The target was proteasome assembly chaperone 3 from Candidatus Bathyarchaeota: MAFPKTTSKFIRENGKTFTVYLVEFENAIFSFFFEGESRKIGTMAVATPRTSTSPSSSSLMLGYKNANITRLLSEYLASKFQKIAVSSVFIYLEDDIHTNQILLKLAKSIEIPLT

The starting binder was a nanobody of 120 residues: QWQLVESGGGLVQAGGSLRLSCTASGFPVSRVLNGWYRQTAGNEREWVALIIGGGITQYADSVKGRFTISRDNAKNTVYLQMNSLKPEDTAVYYCTADDFRSVGILPDYWGQGTPVTVSS

In silico complex, binder last:
């Protein structure tokens, strides 16, 4: 019996650390974005990947703070892994462009396949 | 092979409007993360707007409410509608695409850039 594969990445900028923790199941991925030392669940979204004939799509599951970046990251990861993706974003600032750029850099930095 | 071609840049008075277009070839815009970045003289490229999926968007604070990113999937084209332009919007604007496969910090594909000058 094997455990799901996991990975984590972080970016440290201006004394702040931003982290993504990701768990890959056979049919889905779960990702958790958080700031600093907190290990908390934030706003959550679920996404389906793009297909050959349709774009990706997403819905909020919980929360409203940073909803657009949460949905965007979920859709990004869903299409990257070609699986259902659930993402949680726990960030202190709301709709901060600099933070949102860091979160997208974290998602892009994940290498596939996970090791 | 993937190509992005921008058009619609130029000189405009402050308070005016421009619509930038980015026509893609080699891939459908509806299936990638599309974006617009801009670069002012002596500065790094900065994020302006992103669009993914059926229409989830993100905007830089400096352009919210003034700029709108959109796509026409039938024309395989991404647009940036720029309203209420300010002199500080003067930059070279780049269209981008990200296909989710590569590992990296920056978008995978970039257009050649289209200059926009906003005079006071």
């Amino acid at each position: 019996m094997a455990f799901p594969k996991t990975t984590s990445k972080f970016i440290r900028e201006n004394g702040k650390t931003f982290t993504v923790y990701l768990v890959e199941f056979e049919n889905a991925i779960f990702s958790f974005f958080f700031e600093g030392e907190s290990r908390k669940i934030g706003t959550m979204a679920v996404a389906t990947p793009r297909t050959s004939t349709s774009p990706s799509s997403s819905s909020l599951m919980l929360g409203y703070k940073n909803a657009n970046i949460t949905r965007l990251l979920s859709e990004y990861l869903a299409s990257k892994f070609q699986k259902i993706a659930v993402s949680s974003v726990f960030i202190y600032l709301e709709d901060d462009i600099h933070t949102n750029q860091i979160l997208l850099k974290l998602a892009k930095s994940i290498e596939i396949p996970l090791t | 092979q993937w190509q992005l071609v921008e058009s619609g840049g130029g000189l405009v008075q402050a308070g005016g409007s421009l619509r930038l277009s980015c026509t893609a070839s080699g891939f459908p815009v509806s299936r990638v993360l599309n974006g617009w970045y801009r670069q002012t003289a002596g500065n790094e490229r900065e994020w302006v707007a992103l669009i993914i999926g059926g229409g989830i968007t993100q905007y830089a604070d400096s352009v919210k409410g003034r700029f709108t990113i959109s796509r026409d999937n039938a024309k395989n084209t991404v647009y940036l509608q720029m309203n209420s332009l300010k002199p500080e919007d003067t930059a070279v604007y780049y269209c981008t695409a990200d296909d989710f496969r590569s590992v990296g910090i920056l978008p995978d594909y970039w257009g050649q850039g289209t200059p926009v000058t906003v005079s006071s």

The site comprised helical stretches at target N68–K80 and I97–S109, bordered by a loop and strand at R50–S58 and a loop at I110–I112. Numbering is sequential along each chain, not by an antibody scheme, and residues belong to the binder unless marked as the target's. Nothing was measured: all structures and effects on binding were computed. Each design was built on and compared with the baseline, the best sequence up to that point.

## Design 1: F100E + G104I

F100E + G104I was predicted to bind much more weakly than the start. In CDR3, F100 had rested against target R50, Y76, S79 and K80, while G104 only grazed the surface. The variant could not be placed reliably. Exchanging an aromatic ring for a carboxylate was plausibly costly, but either replacement could have been responsible.

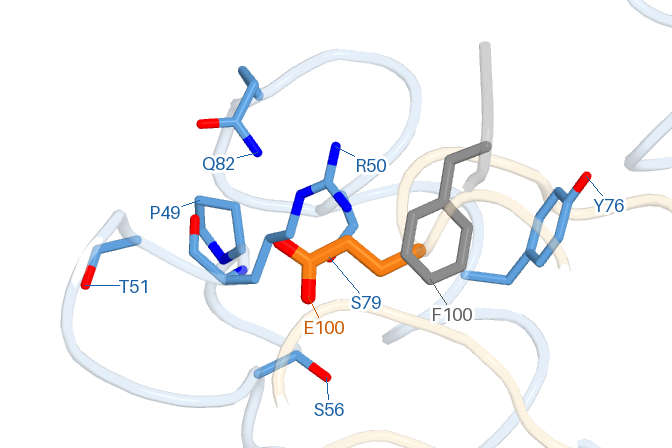
F100E is overlaid on the baseline pose near target R50, Y76 and S79, with the old side chain gray, the new one orange and target residues blue. These views use one predicted model apiece and draw its polar contacts as dashes; only those that persist from model to model count as bonds in the text.

## Design 2: G54S

G54S underperformed in silico. This CDR2 glycine had shared a backbone hydrogen bond with target S56, whereas serine bonded to target E75. D99 also lost its backbone hydrogen bond to target R50, so the new bonds may not have repaid those given up.

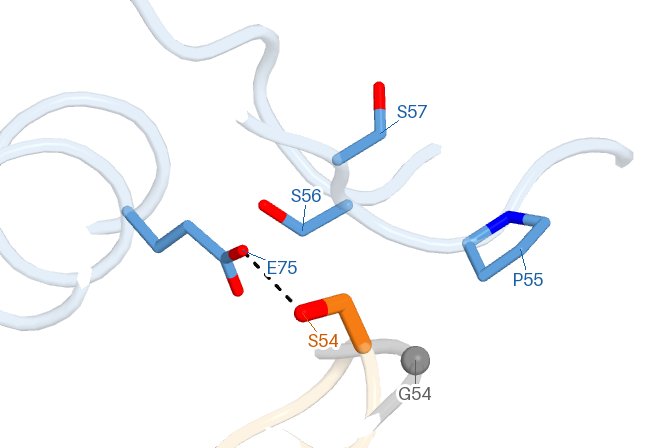
G54S is shown beside target S56 and E75.

## Design 3: G104S

Predicted binding was far weaker with G104S alone. The glycine had scarcely reached target K108 and S109, and the variant gave no dependable structure, so contacts did not explain the loss.

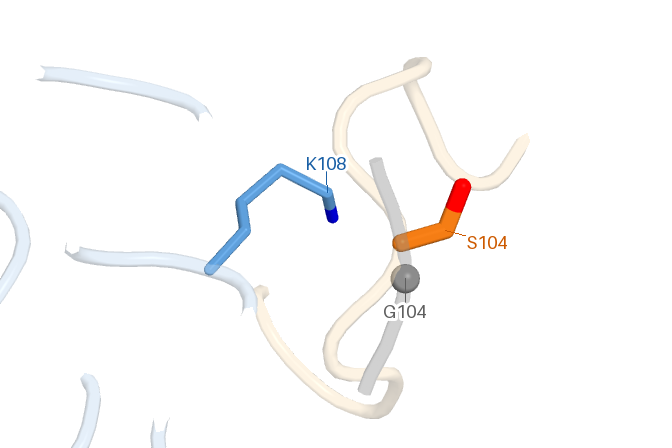
G104S is overlaid on the baseline pose near target K108.

## Design 4: R31L

R31L was predicted to bind much more tightly and became the baseline. In CDR1, arginine had lain against target R50 and S52, hydrogen bonding to the latter's backbone. Leucine gave up that bond, kept the backbone bond to target R50 and settled against target S52, S54 and P55. It probably fitted this loop better, while removing a positive charge beside the target's arginine.

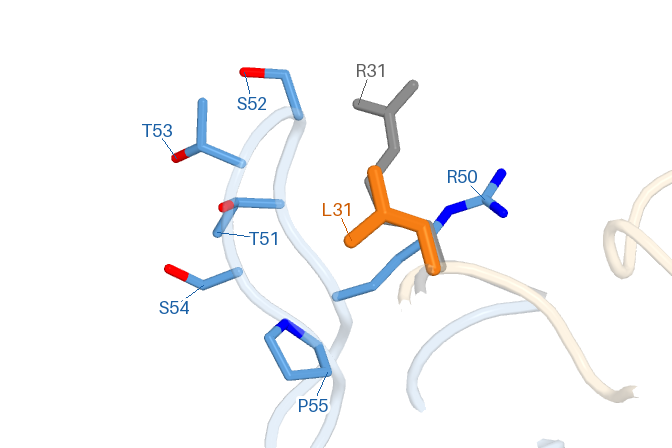
R31L is shown against the target loop from R50 to P55.

## Design 5: L50V + G53E

The CDR2 pair L50V + G53E was predicted to be strongly deleterious. L50 had contacted target L72, and G53 had lain just within reach of target P55, S56 and E75. No reliable pose emerged. A shortened hydrophobic contact and an acid brought near target E75 were both possible causes.

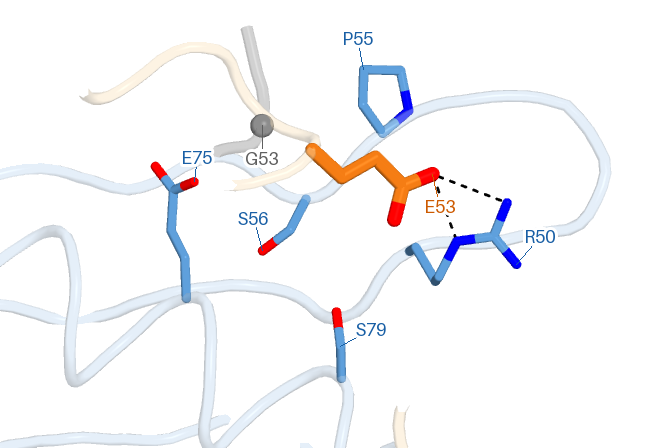
G53E is shown near target P55, S56 and E75.

## Design 6: G54N + F100Q

G54N + F100Q underperformed by a wide margin in silico. G54 made only glancing contact in this baseline, whereas F100 still lay against target R50, Y76, S79 and K80. Loss of the ring was a reasonable suspect, although the variant's pose was uncertain and the replacements were not separated.

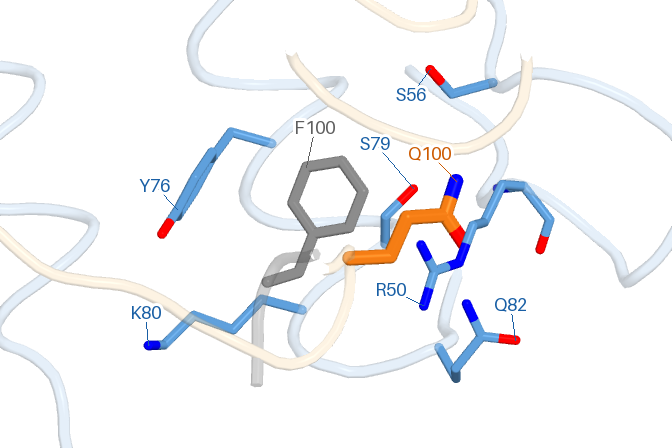
F100Q is overlaid on the baseline pose among target R50, Y76, S79 and K80.

## Design 7: L31M + V103S

With L31M + V103S, predicted binding was weaker. Methionine kept the backbone bond to target R50 but traded contact with target S52 for R50 and T53. In CDR3, valine had leaned on target S109 and E111, which serine only brushed. Either the altered fit or the looser packing could have mattered.

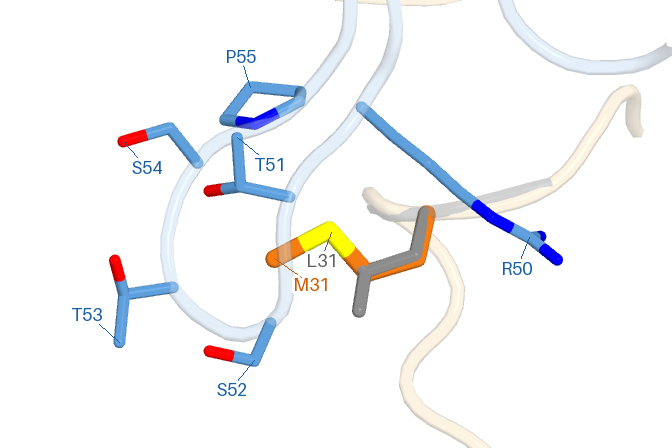
L31M is shown with target R50, T53, S54 and P55.

## Design 8: Q58L + F100L

Q58L + F100L was predicted to bind far more weakly. In CDR2, L58 stayed against target I69 and L72 and reached N68, but could not make glutamine's hydrogen bond to target N100. L100 retained target Y76 and S79 while losing R50 and K80. D98 also parted from target Y76, and V103 from target S109, suggesting a broader loosening of CDR3.

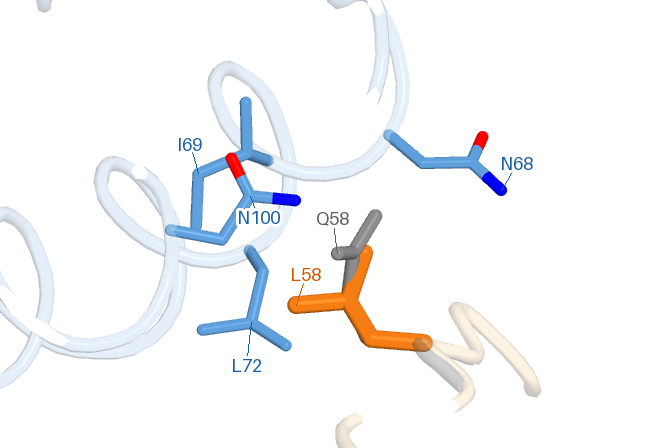
Q58L is shown among target N68, I69, L72 and N100.

## Design 9: G54S + Q58M

G54S + Q58M outperformed the baseline in silico, and both replacements were carried forward. S54 hydrogen bonded to target E75. M58 gave up target I69 and the bond to target N100, instead spanning target L72 and I97, a hydrophobic pair suited to its flexible side chain. I105 gained a backbone bond to target K108, although L33, W47 and I52 lost some packing. Because G54S alone had been unfavorable, the gain may have come from methionine or from serine's new context, which included L31.

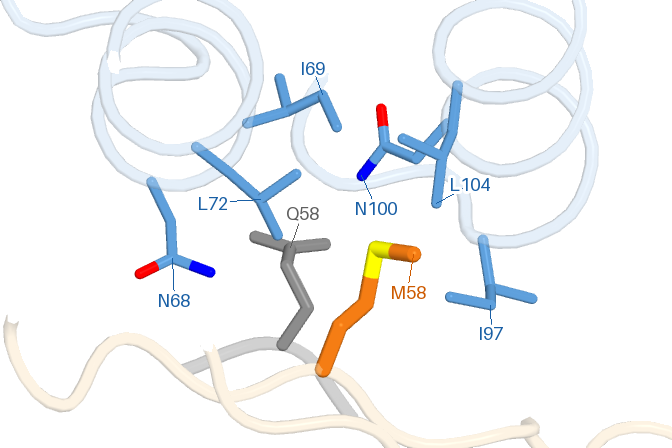
Q58M is shown with target L72, I97 and N100.

## Design 10: L31D + V103P

Predicted binding became much weaker with L31D + V103P. Aspartate formed a salt bridge with target R50 but abandoned leucine's contacts with target S52, S54 and P55. Proline touched target E111 as valine had, while I52 lost target E75. The charge pair may have been a poor substitute for loop packing, or proline may have constrained CDR3.

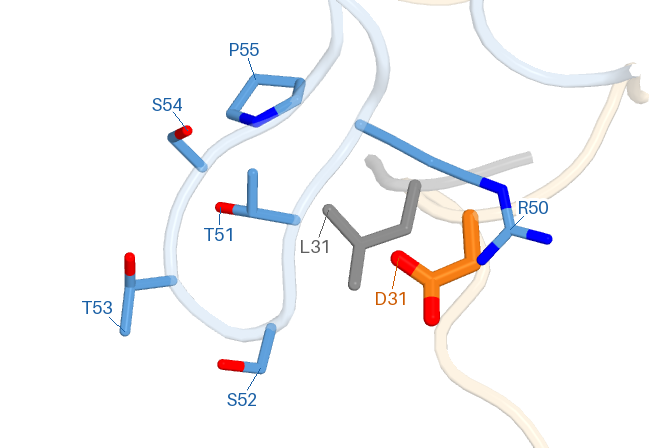
L31D is shown beside target R50, S52, S54 and P55.

## Design 11: S54K + D98T

S54K + D98T was predicted to be highly deleterious. It removed both the hydroxyl that bonded to target E75 and the CDR3 carboxylate that paired with target K108. Lysine could in principle have paired with that glutamate, but no trustworthy pose was available to show it.

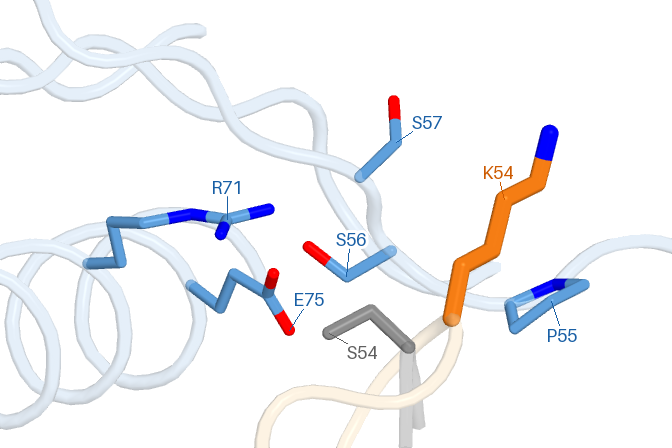
S54K is shown near target S56, R71 and E75.

## Design 12: V103S + G104R

V103S + G104R was predicted to bind more tightly and became the baseline. S103 contacted target S109 as well as the E111 that valine had touched, while R104, like glycine, hardly met target K108. D99 and S102 gained backbone hydrogen bonds to target R50 and K80, respectively, suggesting that CDR3 had settled differently. Given design 7, any benefit of S103 probably depended on context, and the contacts did not explain why position 104 accepted arginine here but not serine earlier.

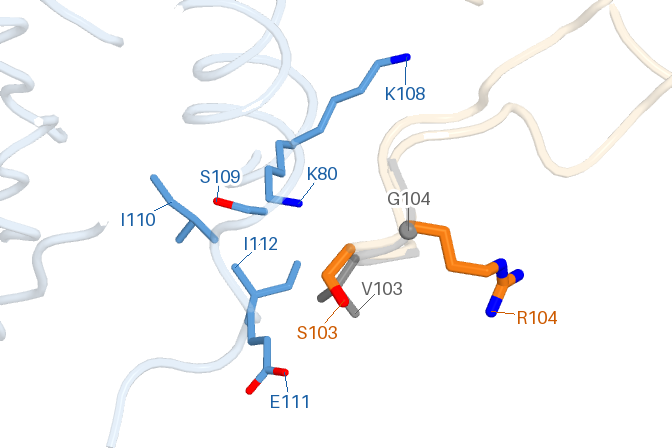
V103S + G104R is shown with target K80, K108, S109 and E111.

## Design 13: M58L + F100L

M58L + F100L underperformed in silico. L58 kept target L72 but exchanged I97 for N68 and I69, and L100 fell short of target K80. D99 lost its backbone bond to target R50. Added packing by L31, L33 and I52 apparently did not compensate, and the two leucines again could not be judged separately.

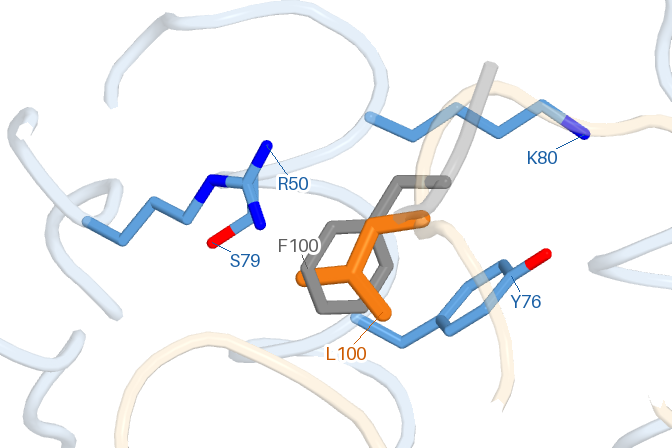
F100L is shown among target R50, Y76, S79 and K80.

## Design 14: L33V

The single replacement L33V was predicted to bind much more weakly. This CDR1 leucine had pressed against target Y76, which the shorter valine scarcely reached, and I56 lost contact with target E75. Both side chains are hydrophobic, so reach and shape were the likely difference.

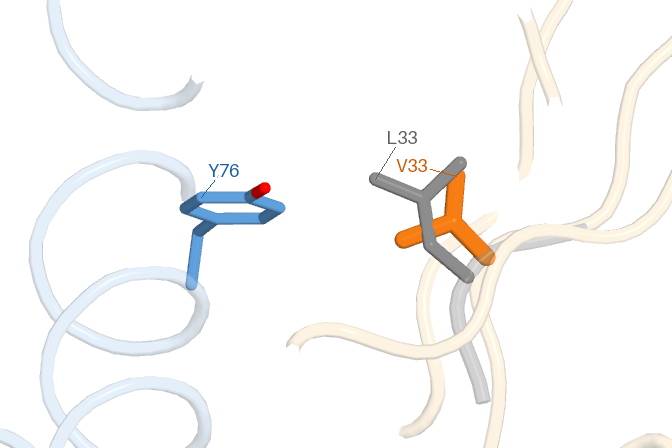
L33V is shown beside target Y76.

## Design 15: I56Y + I105E

I56Y + I105E was predicted to be deleterious. In CDR2, I56 had covered target R71, L72 and E75, whereas tyrosine met only target N68. Backbone bonds from S54 to target S56 and from T57 to target N68 disappeared, perhaps because the ring displaced the loop. In CDR3, E105 gained a salt bridge with target K105 but lost the backbone bond to target K108.

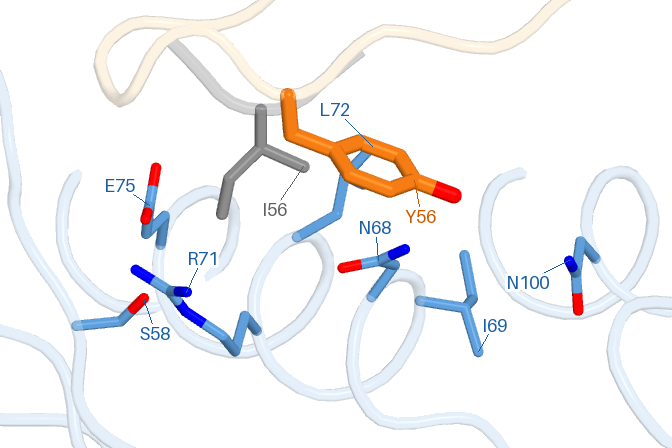
I56Y is shown with target N68, R71, L72 and E75.

## Design 16: I52V + R104K

Predicted binding was weaker for I52V + R104K. In CDR2, valine contacted target L72 in place of isoleucine's partners, target E75 and Y76, and S54, I56 and M58 also lost contacts. Lysine remained as peripheral as arginine. The visible losses thus lay in CDR2, although I52V was not tested alone.

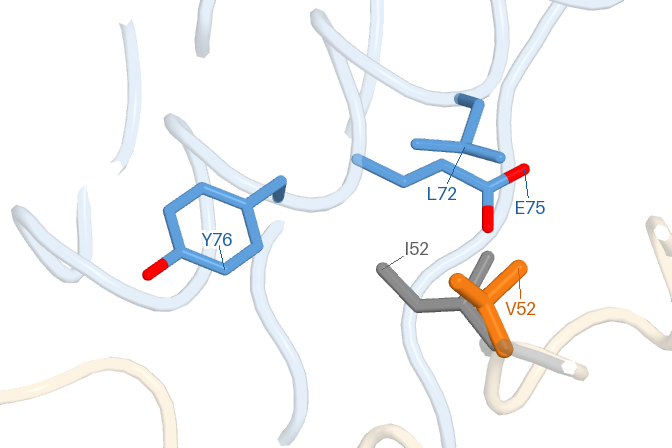
I52V is shown near target L72, E75 and Y76.

## What the predictions favored

Design 12 was the best of the series and was predicted to bind far more tightly than the start, in a confidently modelled complex. It carried R31L + G54S + Q58M + V103S + G104R.

Its sequence was: QWQLVESGGGLVQAGGSLRLSCTASGFPVSLVLNGWYRQTAGNEREWVALIIGSGITMYADSVKGRFTISRDNAKNTVYLQMNSLKPEDTAVYYCTADDFRSSRILPDYWGQGTPVTVSS

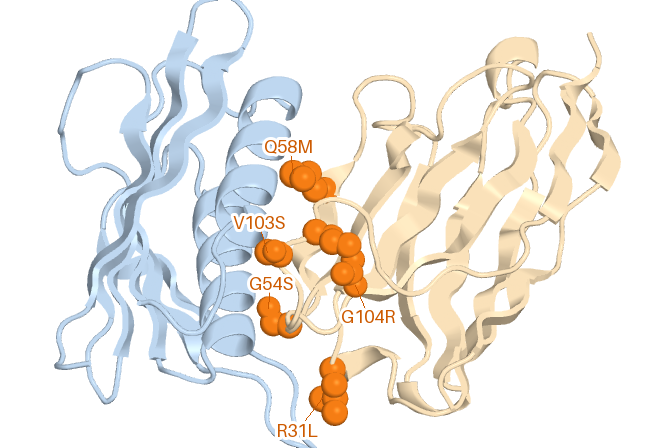
The final complex is shown with the target pale blue, the binder pale orange and side chains that differ from the start as orange spheres.

The predictions favored hydrophobic side chains of suitable reach. Single replacements gave the clearest evidence: leucine at 31 against the target loop around P55, and leucine at 33 against target Y76. Paired replacements supported, less directly, an aromatic F100 among target R50, Y76, S79 and K80, aliphatic L50, I52 and I56 along the helix bearing target L72, and M58 extending to target I97. The favored polar arrangement set S54 against target E75, in the company of M58, and D98 against target K108, with S103 and R104 taken together.

The predictions argued against shortening the packing side chains, making position 100 polar, introducing serine alone at 104 and, more tentatively, placing an acid at 53 or a bulky ring at 56. Designs that gained a salt bridge while surrendering packing were predicted to bind more weakly.